# Designing a minibinder for an MPN domain-containing protein

The target is an MPN domain-containing protein from Mortierellaceae.

Target sequence: MSTVTIAHKAYLKALLHASKYPASAVNGVLLASANDRHLIVDAVPFFHFWNTLTPMLEVAMSQVELHCQKNDLVLAGYYEANERMTDHKLSTAGQKIASQILHINPGAFVVVVDNSKVASDENALVPYAFKDSAWRVNKQGFGEQFRLENPATPSLVAKAIESREYEKLADFDSHLENVSADWITNRAIAV

Starting binder: QMTWKEFLRMPEFDEELFDRMLQEEMDEILKENGDEEQVKELEKHRPNLKELFKELQEQREELKQ

Here is the predicted structure of the unmutated complex.
């Protein structure tokens, strides 16, 4: 049984996304190496207007699928963060998107950001897995099924948030406003 | 009834069909929950969404050739 390992860049981008839009729910997808499906190497920010619409979601997913094909990556998971003043429960819309990813990848998982930990040295990710026909939280999943590749990542990302690094992040909603926005790779984000 | 995935697989961008499918989406949103904000957001992005769909169709056609 192999542990899912979350690299610094994937954690960084998910938390920067949540920090950029603290008054909104945000979401996106997680990418693994095609050569090691347990290694989560990147995140792709999708929406900060939580009401995802079918044509927009289809375009975003199609662009990510092409990116994965070109770069030896696979779609491996889904992340979301609620408004910073709300709990970390997985939304109904999020369950639907995560289930679409599960049809592509049987190992698909979800992480939801715990907003109380975003600017701290604690791991802010709350993992979910599909079990017994439902997406179920596993608050103790880190340490057993999931690990951070670098245990210092939460404090490093808290410093990046303090430095306002999230201002450089683009998501798919940004891409809708400007089709040239670098929302998949986000090369402006220091890793 | 055609899905957006099926639309993307067409060899050429059909603007009339796109506009009709988008209008049907907006009408359904209003019918189901009256969410005028979602409809405005979708309408706001219509021009760039057309550009993105057209680019994706072209990329898929180039892969066939």
């Amino acid at each position: 049984m192999s542990t899912v390992t979350i690299a610094h860049k994937a954690y960084l981008k998910a938390l920067l996304h949540a920090s950029k839009y603290p008054a909104s729910a945000v979401n996106g997808v997680l990418l693994a190496s095609a050569n090691d499906r347990h290694l989560i190497v990147d995140a792709v920010p999708f929406f900060h207007f939580w009401n995802t619409l079918t044509p927009m979601l289809e375009v975003a997913m199609s662009q990510v699928e092409l990116h994965c094909q070109k770069n030896d990556l696979v779609l491996a998971g889904y992340y979301e963060a609620n408004e910073r003043m709300t709990d970390h429960k997985l939304s109904t819309a999020g369950q639907k998107i995560a289930s679409q990813i599960l049809h592509i990848n049987p190992g698909a998982f979800v992480v939801v950001v715990d907003n109380s930990k975003v600017a701290s040295d604690e791991n802010a990710l709350v993992p979910y897995a599909f079990k017994d026909s439902a997406w179920r939280v596993n608050k103790q999943g880190f340490g057993e099924q999931f690990r951070l590749e670098n245990p210092a990542t939460p404090s490093l990302v808290a410093k990046a948030i303090e430095s306002r690094e999230y201002e450089k992040l683009a998501d798919f909603d940004s891409h809708l406003e400007n089709v040239s926005a670098d929302w998949i790779t986000n090369r402006a984000i220091a890793v | 009834q055609m899905t957006w995935k099926e639309f993307l697989r067409m060899p050429e961008f059909d603007e009339e069909l796109f506009d009709r499918m988008l209008q049907e989406e907006m009408d359904e949103i209003l019918k189901e929950n009256g969410d005028e904000e979602q409809v405005k957001e979708l309408e706001k992005h219509r021009p760039n969404l057309k550009e993105l769909f057209k680019e994706l169709q072209e990329q898929r056609e180039e892969l066939k050739q």

Every structure and every effect on binding described here comes from computation, not experiment.

## H45->M + Q59->V

The binder's third helix is altered by H45->M + Q59->V, and its predicted grip on the target loosens. M45 still rests against target M56 and L176, but gives up the histidine's contact with target E177. The neighboring salt bridge from binder K44 to E177 goes too. V59 touches target L66 as the glutamine did, so the losses around E177 are a plausible cause.

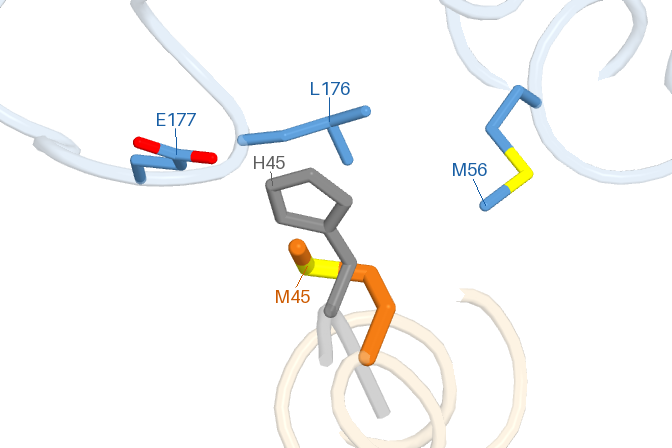
H45->M beside target M56, L176 and E177, with the old side chain gray, the new one orange and target residues blue. Only one of the repeated predictions is pictured each time, with dashes for its possible hydrogen bonds; a bond that most other predictions lack is treated as absent in the text.

## L22->K + E41->T

L22->K + E41->T is predicted to be roughly neutral for binding. In helix 2, L22 only grazed target P55, so lysine has little to lose. In helix 3, T41 keeps the contact with target F49 and adds W50, without evident benefit. The starting binder remains the working design.

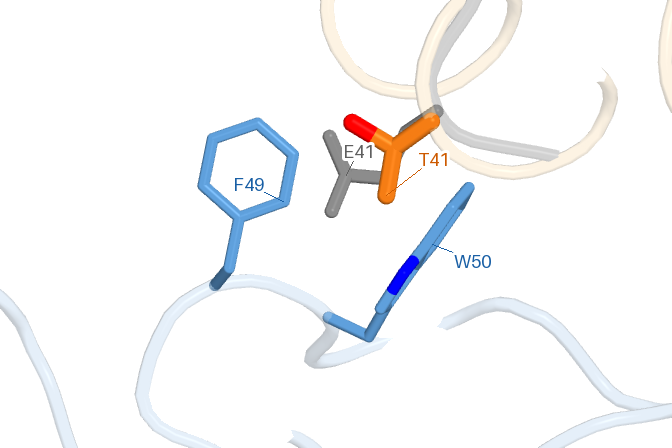
E41->T next to target F49 and W50.

## H45->I + L52->F

In predicted binding, H45->I + L52->F makes the binder superior to the working design. F52, in helix 3, keeps the leucine's contacts with target V59, F172, H175 and V179 and also reaches L176. A broad ring may suit this mostly nonpolar patch, although neither replacement is tested alone. I45 holds on to target M56 and L176, while both it and binder K44 lose target E177. Both replacements are carried forward.

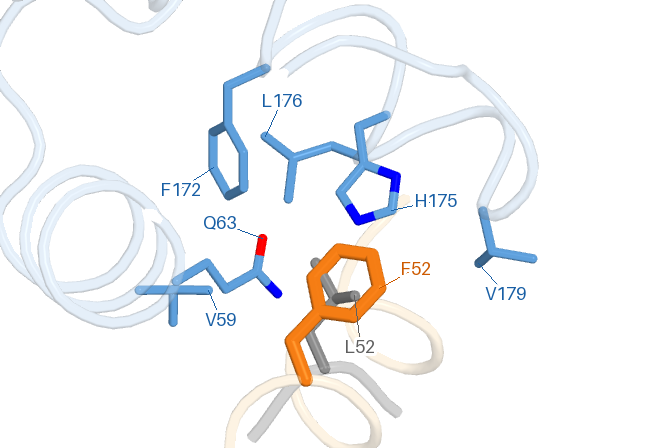
L52->F among target V59, F172, H175, L176 and V179.

## W4->M + F52->L

Set against the working design, the W4->M + F52->L variant is expected to bind far more weakly. In helix 1, W4 lay across target T54, P55 and E58, and the slimmer methionine misses T54. L52 no longer reaches target L176, and binder K5 loses a salt bridge to target E58. Removing either ring, or both together, could explain the drop.

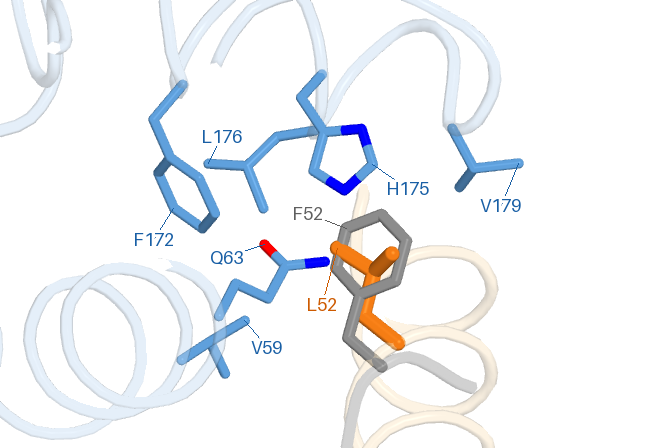
F52->L with target V59, F172, H175, L176 and V179.

## I45->H + L56->V

With I45->H + L56->V, the binder's modelled grip tightens. The restored histidine touches target E177 again, and binder K44 regains its salt bridge there, suggesting that a polar ring suits this border between greasy and charged surface. Farther along helix 3, V56 keeps target S62 and trades V59 and Q63 for L66. Either replacement may contribute, and both join the working design.

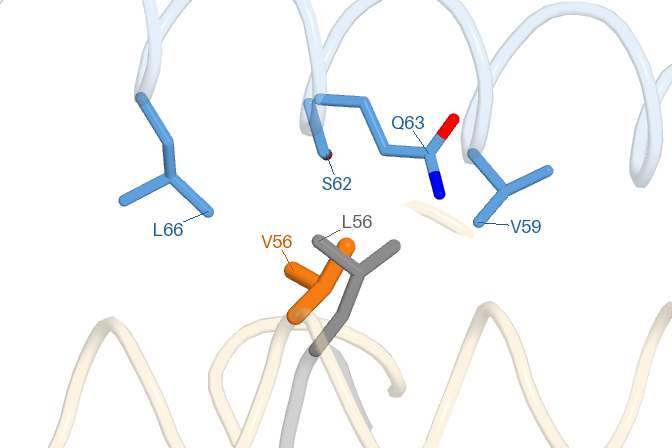
L56->V facing target V59, S62, Q63 and L66.

## L8->F + L63->A

L8->F + L63->A is computed to be highly unfavorable for binding. Binder L8, in helix 1, sat against target E58 and V59, while L63, near the binder's end, only brushed target L66 and Q69. The variant cannot be placed reliably on the target, so crowding by the new ring is only a guess.

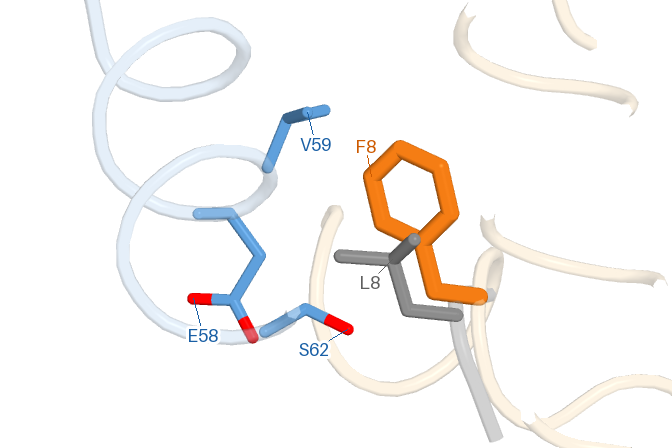
L8->F near target E58, V59 and S62.

## L8->R + I29->M + E41->R + F52->W

In predicted binding, L8->R + I29->M + E41->R + F52->W leaves the binder inferior to the working design. Yet R8 forms salt bridges with target E58 and E65, R41 pairs with target D173, M29 settles on target L53, and W52 adds target V59. Binder N48 does lose its hydrogen bond to the backbone of target L176, and binder L49 slips off that residue, but the contacts do not clearly explain the result.

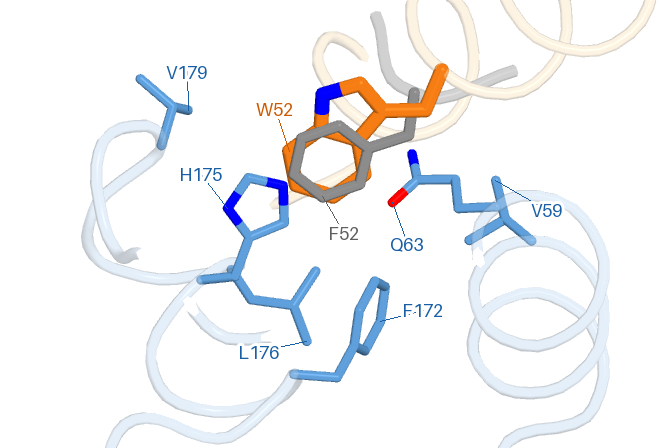
F52->W among target V59, F172, H175, L176 and V179.

## E41->I + L42->M

The E41->I + L42->M variant and the working design are expected to bind about equally. Isoleucine removes a negative charge close to target E177, but loses target F49. M42, also in helix 3, extends from target M56 to L53 and P55. Gains and losses may cancel, and neither replacement is kept.

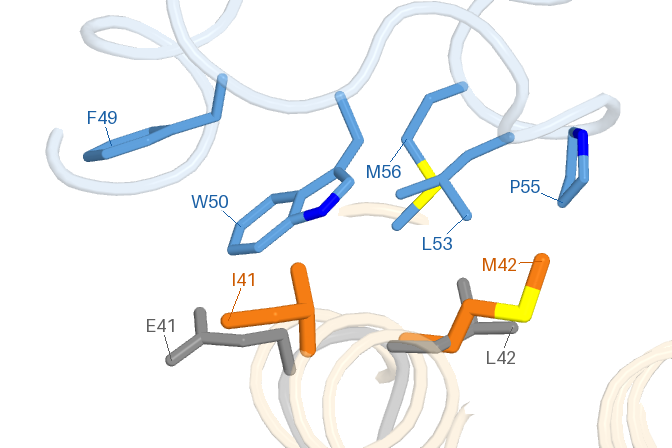
E41->I + L42->M beside target F49, W50, L53, P55 and M56.

## R9->M + L42->E

Altering the binder by R9->M + L42->E greatly loosens its predicted grip. Binder R9 had only a glancing contact with target E65, whereas binder L42 leaned on target M56. No dependable complex emerges, but the cost of burying a carboxylate against nonpolar surface makes E42 the likelier culprit.

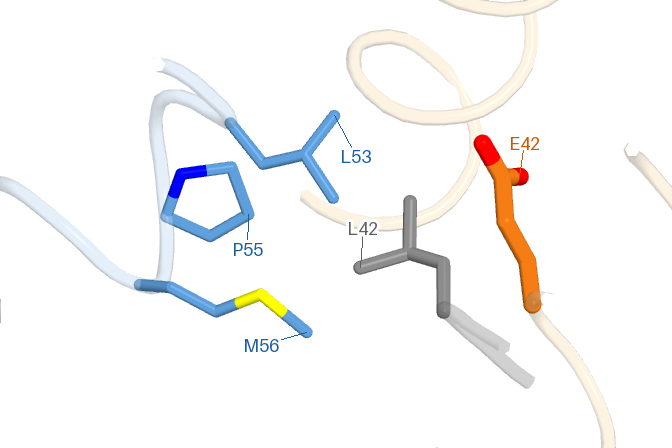
L42->E overlaid on the working design's pose, with target L53, P55 and M56.

## K5->H + F52->L

K5->H + F52->L is about neutral for modelled binding. Either side chain at binder position 5 merely skims target E58. L52 loses target L176 but retains F172, H175 and V179, suggesting that leucine covers enough of this patch. The working design keeps K5 and F52.

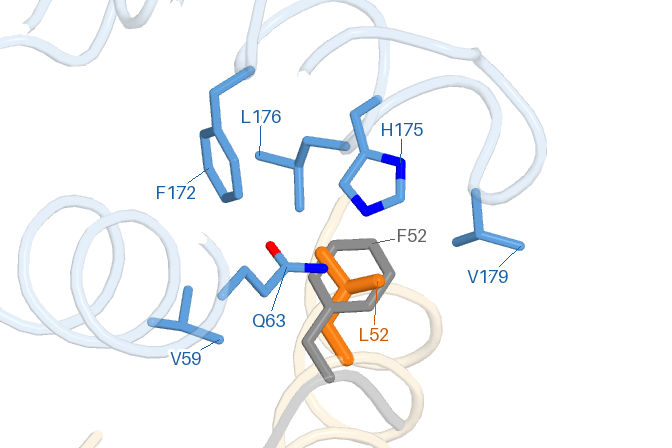
F52->L against target F172, H175, L176 and V179.

## I29->K + E37->D + K44->N + L49->F

I29->K + E37->D + K44->N + L49->F makes the binder far inferior to the working design in predicted binding. Binder I29 and E37 were peripheral, but K44 paired with target E177, and binder L49 nestled against target M56 and L176. Losing the charge or overfilling that spot could hurt, though the variant's placement is too uncertain to tell.

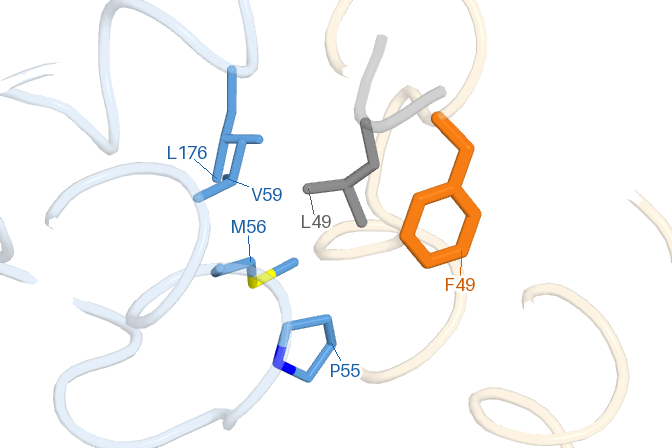
L49->F overlaid on the working design's pose, with target P55, M56, V59 and L176.

## Q38->G + E41->Y + F53->Y + Q59->E

Compared with the working design, the Q38->G + E41->Y + F53->Y + Q59->E variant is predicted to bind more tightly. Y41 replaces an acid near target E177 with a ring that lies against target F49, L53, M56 and L176 and hydrogen-bonds to D173. Binder Y53 keeps the old contacts with target P55 and V59 and adds a hydrogen bond to the P55 backbone. Both sites offer nonpolar surface beside a polar partner, a natural setting for tyrosine.

Binder E59 turns a hydrogen bond with target K70 into a salt bridge, while G38 gives up the contact with target W50. The credit cannot be divided among these helix 3 replacements, and all are carried forward.

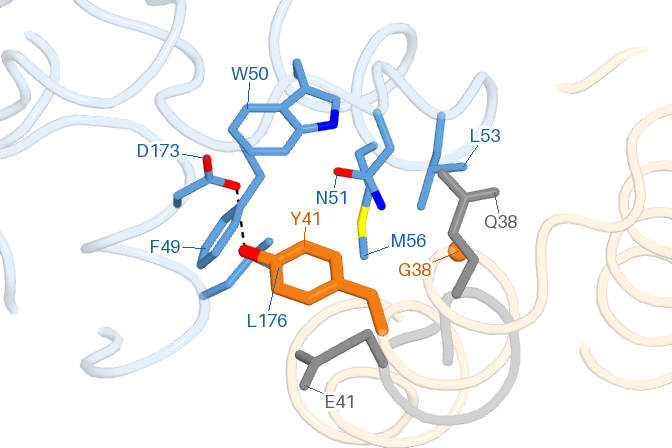
E41->Y + Q38->G with target F49, W50, L53, M56, D173 and L176.

## E25->L + L42->G + V56->N + E59->V

After E25->L + L42->G + V56->N + E59->V, the computed grip is much looser. The binder shifts on the target. L25, in helix 2, picks up target L53, but G42 has no side chain to cover target L53, P55 and M56. Binder N56 leaves target S62 and L66, and binder V59 cannot pair with target K70. Binder Y41 also loses target L53 and M56, so several losses probably combine.

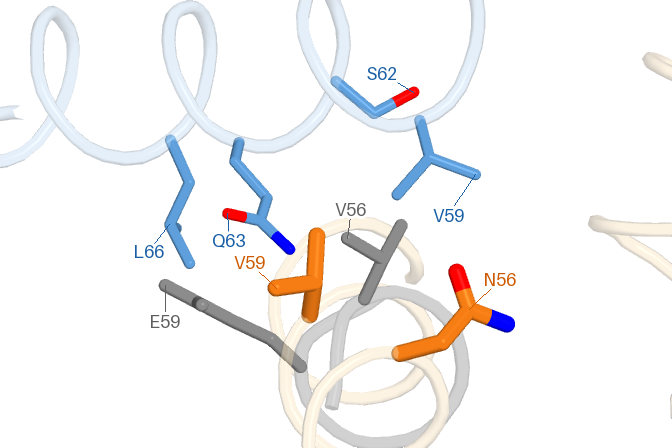
E59->V + V56->N near target V59, S62, Q63 and L66, with the old binder overlaid on the new pose.

## W4->F + F52->L

W4->F + F52->L is predicted to be roughly neutral for binding, and is not kept. F4 loses target T54 and L52 loses target L176, much as with W4->M + F52->L. The milder outcome hints that binder position 4 prefers a ring against target P55, though the rest of the binder has also changed since then.

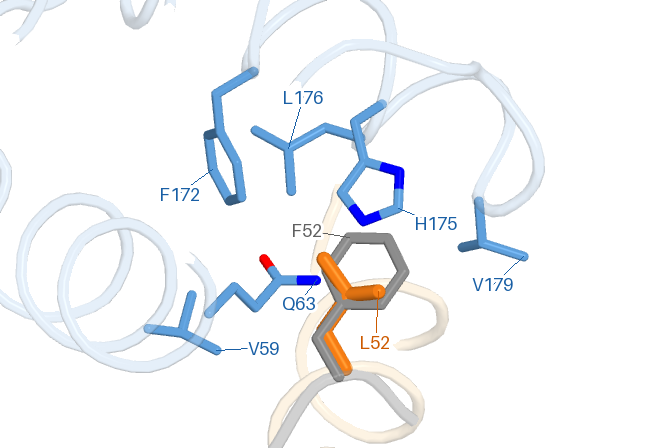
F52->L beside target F172, H175, L176 and V179.

## K5->H + F52->L, revisited

In expected binding, K5->H + F52->L leaves the binder on par with the updated working design. This time H5 forfeits a salt bridge to target E58, perhaps offset by a new one from binder R9 to target E65. L52 again lets go of target L176. Neither replacement is adopted.

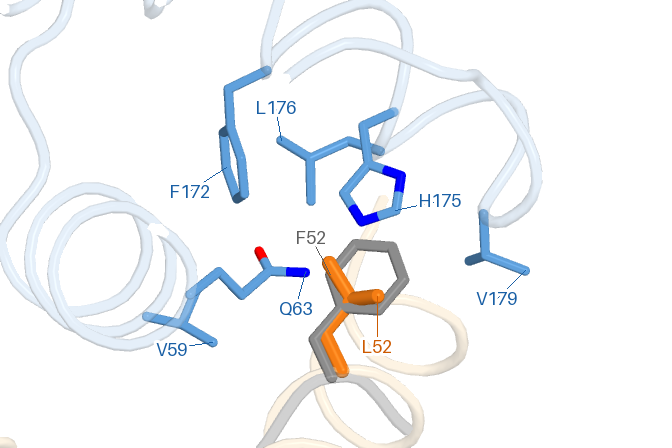
F52->L facing target F172, H175, L176 and V179.

## What this target wants from a binder

The best design carries Q38->G + E41->Y + L52->F + F53->Y + L56->V + Q59->E. It is predicted to bind far better than the starting binder, with a confidently modelled interface.

Final sequence: QMTWKEFLRMPEFDEELFDRMLQEEMDEILKENGDEEGVKYLEKHRPNLKEFYKEVQEEREELKQ

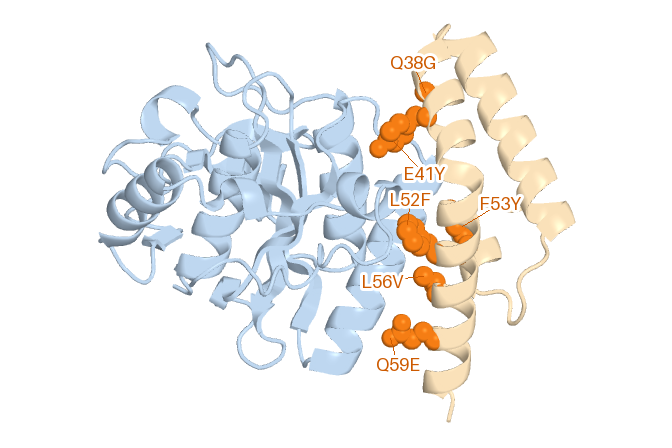
The final complex, with the target pale blue, the binder pale orange and side chains that differ from the start as orange spheres.

The predictions favor an interface carried by the binder's third helix. Leucines at 42 and 49 cover target P55 and M56, phenylalanine or leucine at 52 meets the patch around target F172, and valine at 56 reaches target L66. Tyrosines at 41 and 53 combine packing with hydrogen bonds. From helix 1, an aromatic residue at 4 appears to suit target P55.

Around that core, the favored design matches polar partners: binder K44 and H45 with target E177, binder N48 with the backbone of target L176, and binder E59 with target K70. Extra salt bridges do not guarantee a predicted gain.

The predictions argue against glutamate or glycine at binder position 42, bulkier residues at 8 or 49, and methionine at 4. Each appears only alongside other replacements, so these cautions remain inferences.